# Interface edits in a minibinder against a bacterial histidine kinase

The target was a bacterial histidine kinase, possibly a single domain of it.

Target sequence: MPATGTRKRLADLGAVASGLAHEIRNPLNALYINSQILEEMLAALPEEATDRKEELLSLARANMRVTQRLNDILSEFLRFARPTAMELVVADLNRVVADTLRFLEVDFARRGIELVAAFHPDPLPLFADEKQLRQALLNVLLNAEEALDKEKKVIKVTTGSERGQPFVRVTDNGRGIPRADRKQIFHLFFSTRKNGTGLGLPIVRKIVREHGGKIGIRSREGRGTTVTIFLPPEEQSKARMRERASGRPLPEKVR

Starting binder sequence: MRLRLVNEDGDEWTEDFDDDDPLFRDPRRFYNYDGDGLFDEDELVLFEDDDGNSYLAWRDPNSR

The predicted pose of the binder on its target:
């Protein structure tokens, strides 16, 4: 009998590929059209019309955002379809979060998004793949950005430690998760949001689980969503990884 | 309280919980960000159990 799990995974990958191809075509089409408009406006721009300079820059920056989003979607798909072996290092969660926020800071500010950060005052050491953690956090932040639907657009990012467990928490004041979508939140490639990827949450869960962490979500339709990622501290993560290499189960008090 | 739950396979059931159930006291499993209560009627919560299984939960809008 063929392995049903392998067949389901191949079908899931086909659905991922189809959804991702559609998600990639949309920003590519937008980039092409915006580039055409930019060329037409530059060709028609008289020298004394300085107000059009800001409009042209805004269009160029929109093209850059679309290209960046396309690169992120492709990276997300490749990570999901072909997980790379982890490159584990000692990392400070505060630094990982700060670097990720710095990457988005200018783009969010230009879109009128107030990005508020509150870091734990002490370092939060992890034994982790920094690149994977930044990918997970980026996916959470982009989901939060896409959920924003109010005049005042706020995303708050907090780091801390709860009962010895480092965490990062992202709260938006967006639309929340509709009750109609509650059963489908885990479904690969499903998106109920305009321009939403629908791929971010499953990828985040995969990265978090591979690091021995946990993800929690609380959402109120019309009010916003909070995503919390808990990660094991450095020593607990190192012990977990040594036991995985030896085939020995994790200690129960890790729970 | 009566919650409706959905697991990763899409199975859905209802379950009664005491308001002080230990499940709701561990912020790693069931995060209560606001600290004011376990579930509002319009709240959706995702949490994980000790075995790593994920669940979506909300208040049962109708136990009838």
């Amino acid at each position: 009998m063929p392995a049903t799990g392998t067949r389901k995974r191949l079908a899931d990958l086909g659905a991922v590929a189809s959804g991702l191809a559609h998600e990639i075509r949309n920003p590519l089409n937008a980039l092409y059209i915006n580039s055409q408009i930019l060329e037409e406006m530059l060709a028609a721009l008289p020298e004394e019309a300085t107000d059009r300079k800001e409009e042209l820059l805004s269009l160029a920056r929109a093209n850059m955002r679309v290209t960046q989003r396309l690169n992120d979607i492709l990276s997300e798909f490749l990570r999901f379809a072909r997980p790379t072996a982890m490159e584990l290092v000692v990392a400070d969660l505060n630094r990982v979060v700060a670097d990720t926020l710095r990457f988005l800071e200018v783009d969010f500010a230009r879109r009128g998004i107030e990005l508020v950060a509150a870091f734990h005052p002490d370092p939060l050491p992890l034994f982790a793949d920094e690149k994977q953690l930044r990918q997970a956090l980026l996916n959470v932040l982009l989901n939060a950005e896409e959920a924003l639907d109010k005049e005042k657009k706020v995303i708050k990012v907090t780091t801390g430690s709860e009962r010895g467990q480092p965490f990062v928490r992202v709260t938006d004041n967006g639309r929340g998760i509709p009750r109609a979508d509650r059963k489908q939140i885990f479904h690969l490639f499903f998106s109920t949001r305009k321009n939403g990827t629908g791929l971010g949450l499953p990828i985040v869960r995969k990265i978090v689980r591979e690091h021995g962490g946990k993800i929690g979500i609380r959402s109120r339709e019309g009010r916003g969503t909070t995503v919390t990622i808990f990660l094991p501290p450095e020593e607990q993560s190192k012990a977990r990884m040594r036991e995985r290499a030896s085939g020995r189960p994790l200690p129960e008090k890790v729970r | 309280m009566r919650l409706r739950l959905v697991n990763e396979d899409g199975d859905e059931w209802t379950e009664d919980f005491d308001d002080d159930d230990p499940l709701f006291r561990d912020p790693r499993r069931f995060y209560n960000y606001d600290g004011d209560g376990l579930f509002d009627e319009d709240e959706l919560v995702l949490f994980e159990d000790d075995d790593g299984n994920s669940y979506l939960a909300w208040r049962d809008p109708n136990s009838r």

None of these binders was made or assayed, so every structure and outcome is a prediction.

## 1. Position 48

Arginine in place of Glu48 made the binder less likely to bind, by the model. Glu48 had formed a salt bridge with target Arg209 and rested against Lys214, whereas the candidate could not be placed reliably. Reversing the charge probably created repulsion from this basic patch.

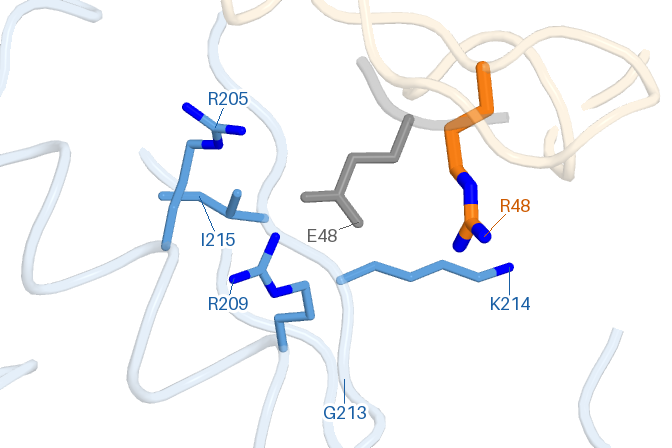
Arginine in place of Glu48 near target Arg205, Arg209 and Lys214, with the old side chain gray, the new one orange and target residues blue. Here and below, any dashes link polar atoms that lie close in one sampled model; only those that persist from model to model count as bonds in the text.

## 2. Positions 43 and 46

With proline in place of Glu43 and valine in place of Leu46, the candidate underperformed in silico and its docking was uncertain. Both sites lay in the binder's third strand, where Glu43 had paired with target Arg218 and Arg220, and Leu46 had hydrogen-bonded to target Ile217, backbone to backbone. Either edit could have disturbed this strand pairing.

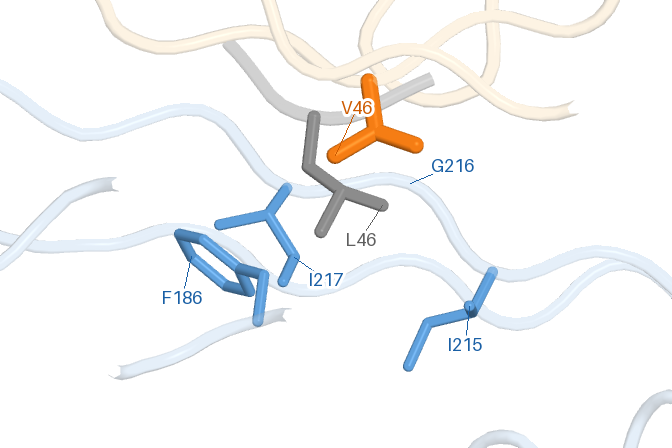
Valine in place of Leu46, with target Phe186, Ile215 and Ile217.

## 3. Positions 28, 42 and 44

Glutamine in place of Arg28, tryptophan in place of Asp42 and aspartate in place of Leu44 left the prediction about level. Gln28 lost contact with target Gln165, Trp42 met target Arg218, and Asp44 traded packing against target Ile177 for a salt bridge with Arg182. The binder shifted, and gains and losses may have cancelled. The edits were not kept.

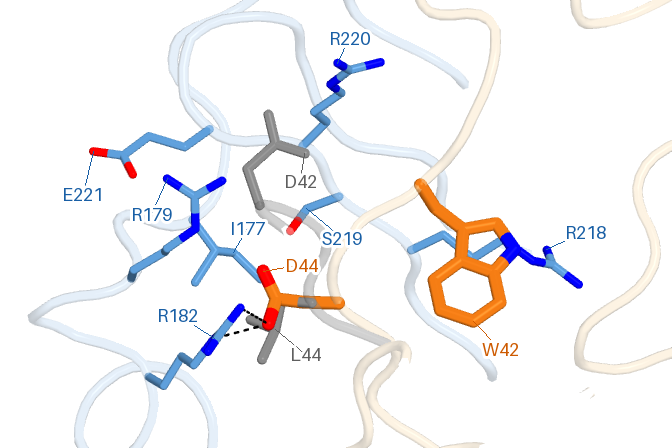
Aspartate in place of Leu44 and tryptophan in place of Asp42, with target Ile177, Arg182 and Arg218.

## 4. Positions 25, 46 and 50

Histidine in place of Arg25, lysine in place of Leu46 and asparagine in place of Asp50 were disfavored by the calculation. No dependable complex emerged. Leu46 had lain against target Ile215 and Ile217, a nonpolar site probably ill suited to lysine, although that edit was not isolated.

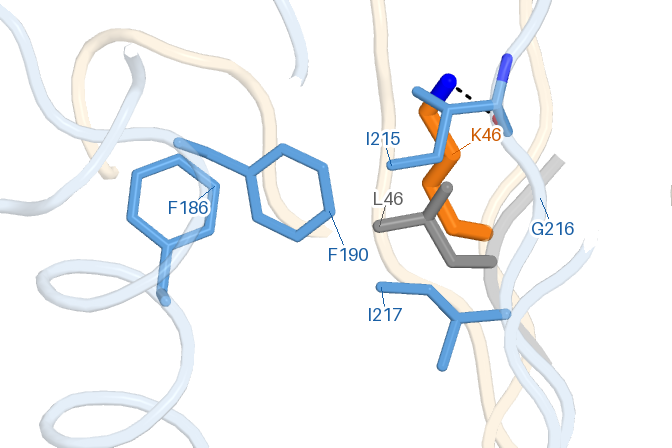
Lysine in place of Leu46, with target Phe186, Ile215 and Ile217.

## 5. Positions 25, 33 and 49

With glutamine in place of Arg25, phenylalanine in place of Tyr33 and serine in place of Asp49, the modelled interface improved, and this candidate became the current lead. Gln25 kept the backbone hydrogen bond to target Arg163, Phe33 stayed against target Arg169, and Ser49 remained peripheral. Binder Glu48 gained a salt bridge with target Arg205, which may have helped, but no single edit could be credited.

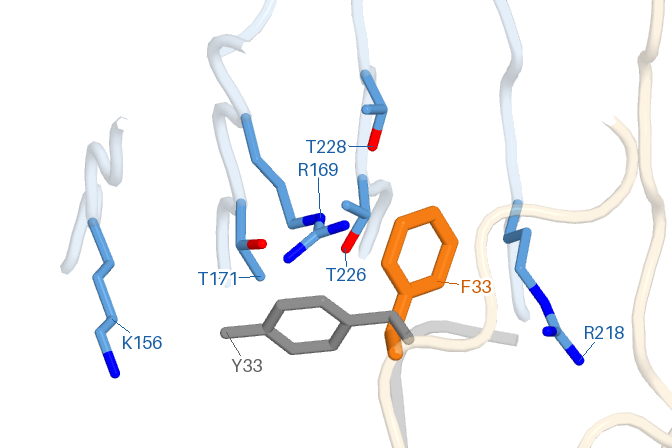
Phenylalanine in place of Tyr33, with target Arg169, Arg218 and Thr226.

## 6. Position 43

Aspartate in place of Glu43 underperformed the current lead in silico. The shorter acid kept the salt bridge with target Arg218 and added one with Arg220. However, the binder moved, and its helix lost contacts with target Arg163, Gly216 and Phe230 while forming others. That rearrangement may have outweighed the local gain.

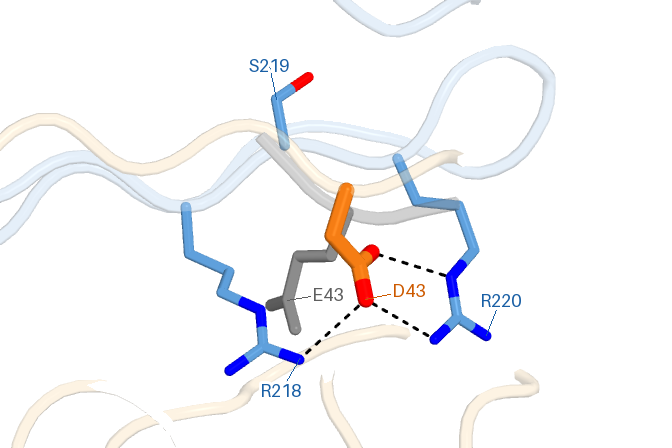
Aspartate in place of Glu43, with target Arg218 and Arg220.

## 7. Position 27

Phenylalanine in place of Pro27 made the binder far more likely to bind, by the model, and was carried forward. Pro27 had touched target Glu162, yet Phe27 made no lasting contact. The benefit therefore seemed indirect: replacing a conformationally restricted proline may have let the helix settle differently. Binder Arg29 now reached target Gln165 and Phe230, and binder Phe30 met target Ile215.

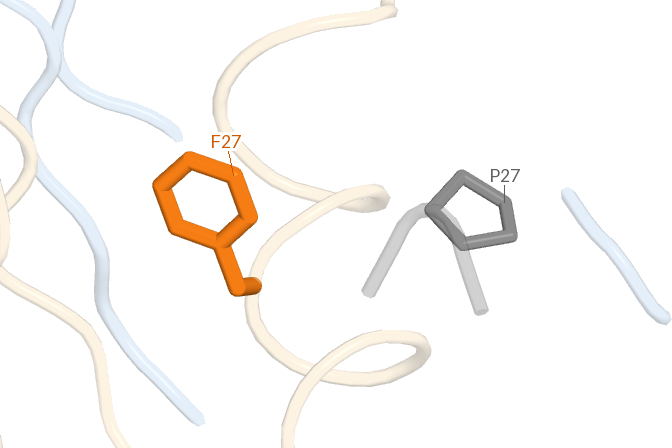
Phenylalanine in place of Pro27, with the old binder superposed on the new pose and no target residue near enough to draw.

## 8. Positions 42 and 46

With leucine in place of Asp42 and proline in place of Leu46, the modelled interface deteriorated sharply, leaving no credible binding geometry. Asp42 had formed a salt bridge with target Arg220, and Leu46 had paired its backbone with target Ile217. Proline lacks an amide hydrogen and probably broke that pairing, though the lost charge may also have mattered.

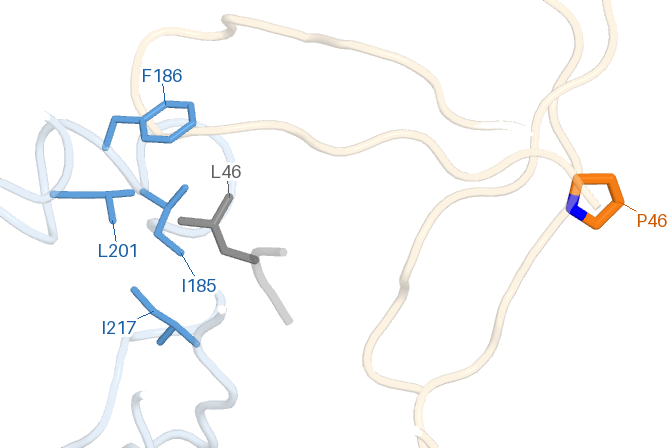
Proline in place of Leu46, superposed on the earlier pose, with target Ile185, Phe186 and Ile217.

## 9. Position 44

Tryptophan in place of Leu44 made little difference to the calculation and was not retained. It preserved the leucine's contacts, reached target Ile217 and hydrogen-bonded to the backbone of Ile177, while binder Glu43 lost its salt bridge with target Arg220. The site apparently had room for bulk without rewarding it.

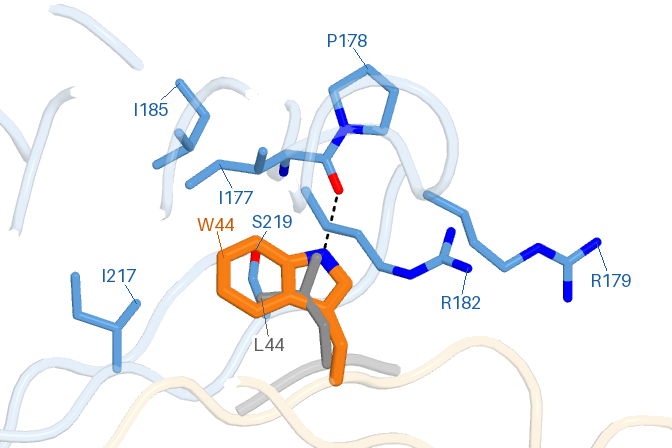
Tryptophan in place of Leu44, with target Ile177, Arg182 and Ile217.

## 10. Positions 43 and 44

Together, aspartate in place of Glu43 and isoleucine in place of Leu44 outperformed the current lead in silico and were adopted. Both positions kept their partners, and neighboring Asp42 gained a salt bridge with target Arg179. Asp43 alone had been disfavored in an earlier background, so its effect may depend on context; the contacts did not clearly explain the gain.

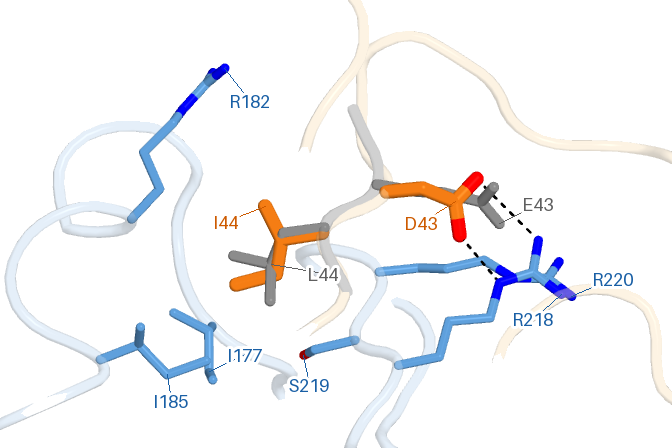
Isoleucine in place of Leu44 and aspartate in place of Glu43, with target Ile177, Arg182, Arg218 and Arg220.

## 11. Positions 29 and 39

Glutamate in place of Arg29 and tyrosine in place of Phe39 gave a candidate less likely to bind, by the model. Glu29 relieved a like-charge approach to target Arg163 and paired with Lys214, but gave up packing against Arg163 and the hydrogen bond to Gln165. Tyr39 stayed marginal. Better charge matching was apparently not enough.

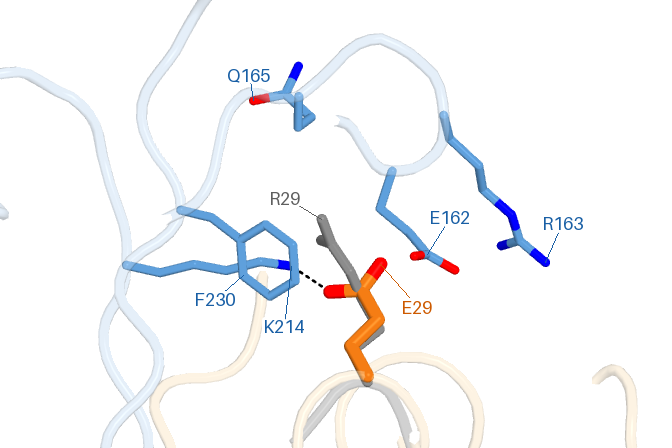
Glutamate in place of Arg29, with target Arg163, Gln165 and Lys214.

## 12. Positions 34, 41 and 54

Asparagine in place of Asp34, proline in place of Glu41 and threonine in place of Ser54 were jointly disfavored by the calculation. Positions 34 and 41, both in loops, had little target contact before or after. Thr54 exchanged a hydrogen bond to target Arg205 for packing against Phe189 and Phe190, and binder Leu46 lost its packing with target Ile217. Either loss may have contributed.

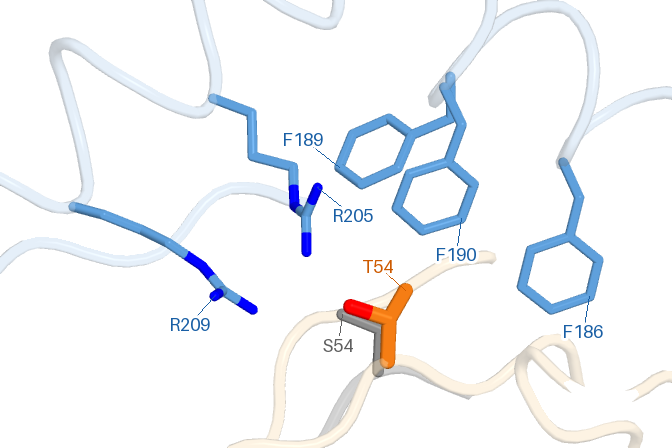
Threonine in place of Ser54, with target Phe189, Phe190 and Arg205.

## 13. Positions 38 and 41

With lysine in place of Leu38 and proline in place of Glu41, predicted binding held steady, and the current lead stood. Position 38 lost its backbone hydrogen bond to target Arg218, while Pro41 only grazed target Arg179. These loop sites appeared tolerant.

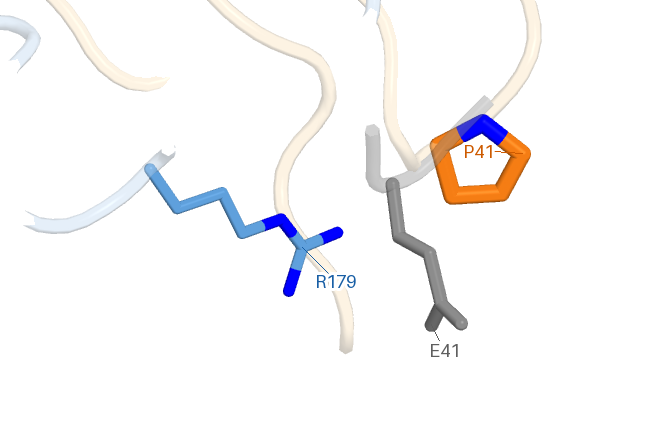
Proline in place of Glu41, with target Arg179.

## 14. Positions 33, 48 and 56

Isoleucine in place of Phe33, tryptophan in place of Glu48 and phenylalanine in place of Leu56 underperformed by a wide margin in silico. Trp48 kept backbone pairing with target Ile215 but forfeited the salt bridges with Arg205 and Arg209, plausibly the main cost. Ile33 also lost contact with target Arg218, and Phe56 with target Ile185, so the cause was not isolated.

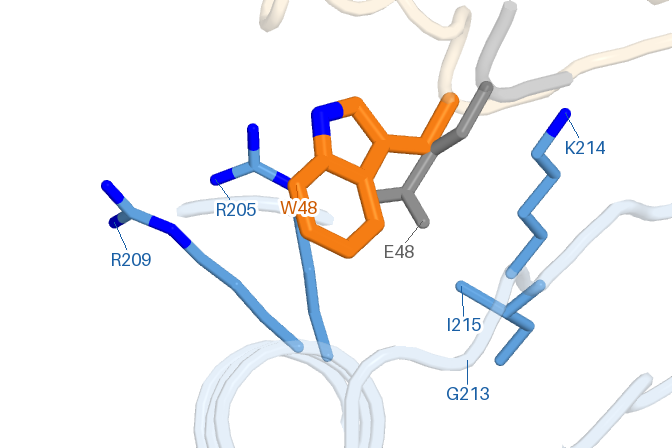
Tryptophan in place of Glu48, with target Arg205, Arg209 and Ile215.

## 15. Positions 31 and 58

Tryptophan in place of Tyr31 and glutamine in place of Trp58 roughly matched the current lead in silico, without displacing it. Trp31 engaged target Arg218 as tyrosine had, and Gln58 replaced packing against target Arg182 with a hydrogen bond. Each kept its partner, which may explain the neutral result.

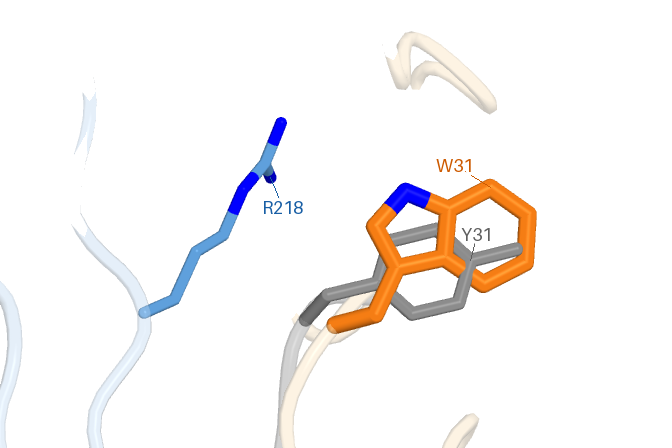
Tryptophan in place of Tyr31, with target Arg218.

## 16. Positions 29 and 41

With isoleucine in place of Arg29 and tryptophan in place of Glu41, the modelled interface deteriorated. Ile29 still touched target Phe230 but no longer Arg163 or Gln165, and Trp41 stayed at the fringe. As in candidate 11, the arginine's reach and hydrogen bonding may have been missed.

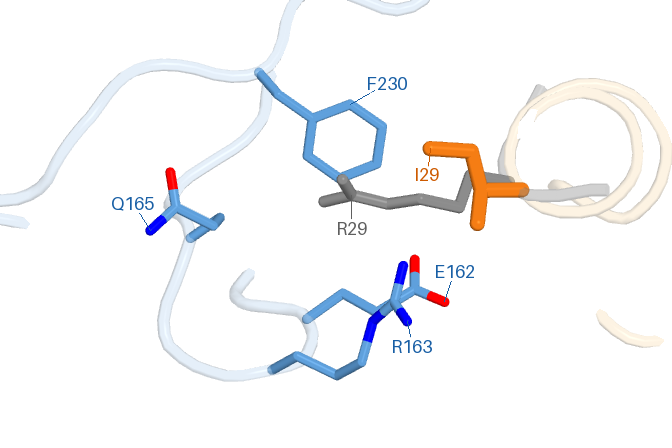
Isoleucine in place of Arg29, with target Arg163, Gln165 and Phe230.

## 17. Positions 30, 48 and 49

Lysine in place of Phe30, glutamine in place of Glu48 and tyrosine in place of Ser49 were strongly disfavored by the calculation. Lys30 lost the ring's packing against target Ile215, Gly216 and Thr228. Gln48, similar in shape to glutamate but uncharged, lost the salt bridges with target Arg205 and Arg209, while Tyr49 made little contact. The lost ring and the lost charge were both plausible causes.

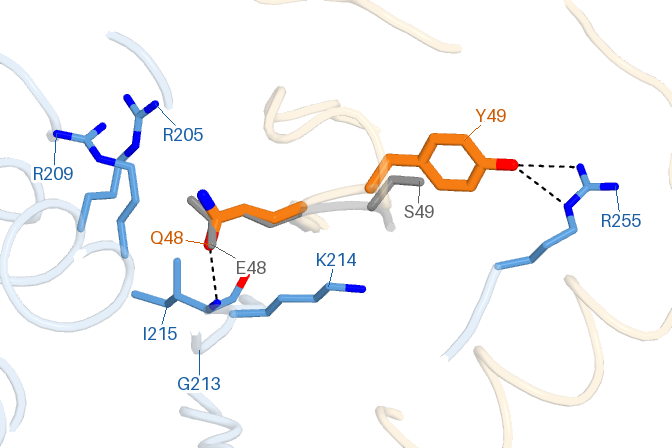
Glutamine in place of Glu48 and tyrosine in place of Ser49, with target Arg205, Arg209 and Lys214.

## 18. Positions 33, 44 and 46

Proline in place of Phe33, tryptophan in place of Ile44 and glutamine in place of Leu46 made binding less likely, by the model. Pro33 lost touch with target Arg169, Arg218 and Thr226. Gln46 kept its backbone pairing but shed packing against target Ile185, Phe189 and Ile217. The broader contacts of Trp44 apparently did not compensate.

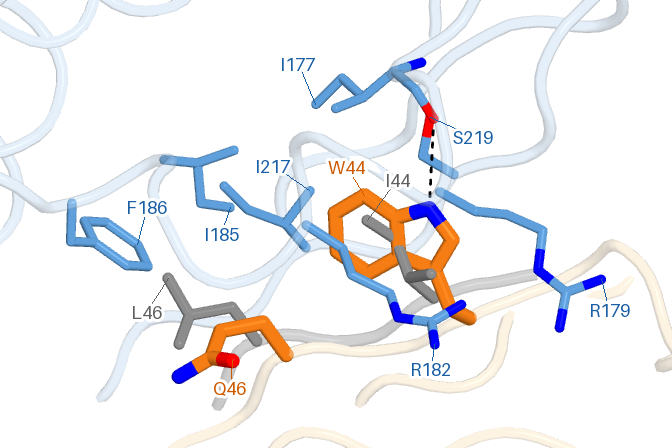
Tryptophan in place of Ile44 and glutamine in place of Leu46, with target Ile177, Ile185, Phe186 and Ile217.

## What the predictions favored

Candidate 10 was the best design overall, far more likely to bind than the starting design, by the model. It carried Gln25, Phe27, Phe33, Asp43, Ile44 and Ser49.

Final binder sequence: MRLRLVNEDGDEWTEDFDDDDPLFQDFRRFYNFDGDGLFDEDDIVLFESDDGNSYLAWRDPNSR

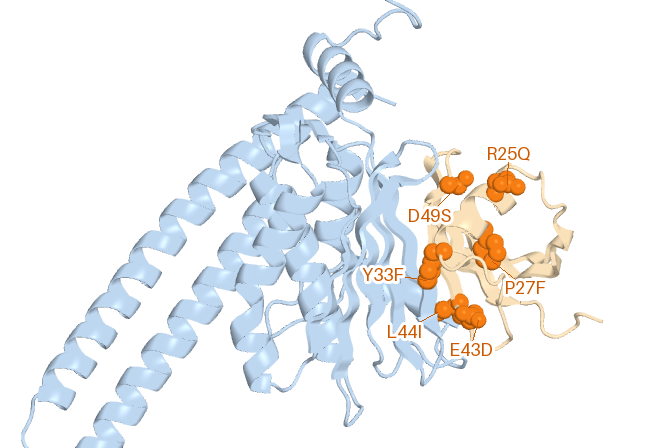
The final complex, with the target pale blue, the binder pale orange and side chains that differ from the start as orange spheres.

The predictions favored a binder strand paired with the backbone of target Ile215, Ile217 and Ser219, with a nonpolar center and acidic ends. On the binder, this meant leucine at 46 against the hydrophobic patch, glutamate at 48 facing target Arg205 and Arg209, and an acid at 43 facing target Arg218 and Arg220. Position 44 suited isoleucine but accepted other side chains.

In and beside the binder's helix, the calculation preferred phenylalanine to proline at 27. The best design also placed Arg29 against target Gln165 and Phe230, and aromatic rings at 30 and 33 on the target's sheet, although the evidence for these, as for Leu46, came from combined edits. The results argued against removing the charge at 48, putting proline, valine or a polar residue at 46, and replacing Arg29. Extra bulk at 44 brought no predicted benefit by itself.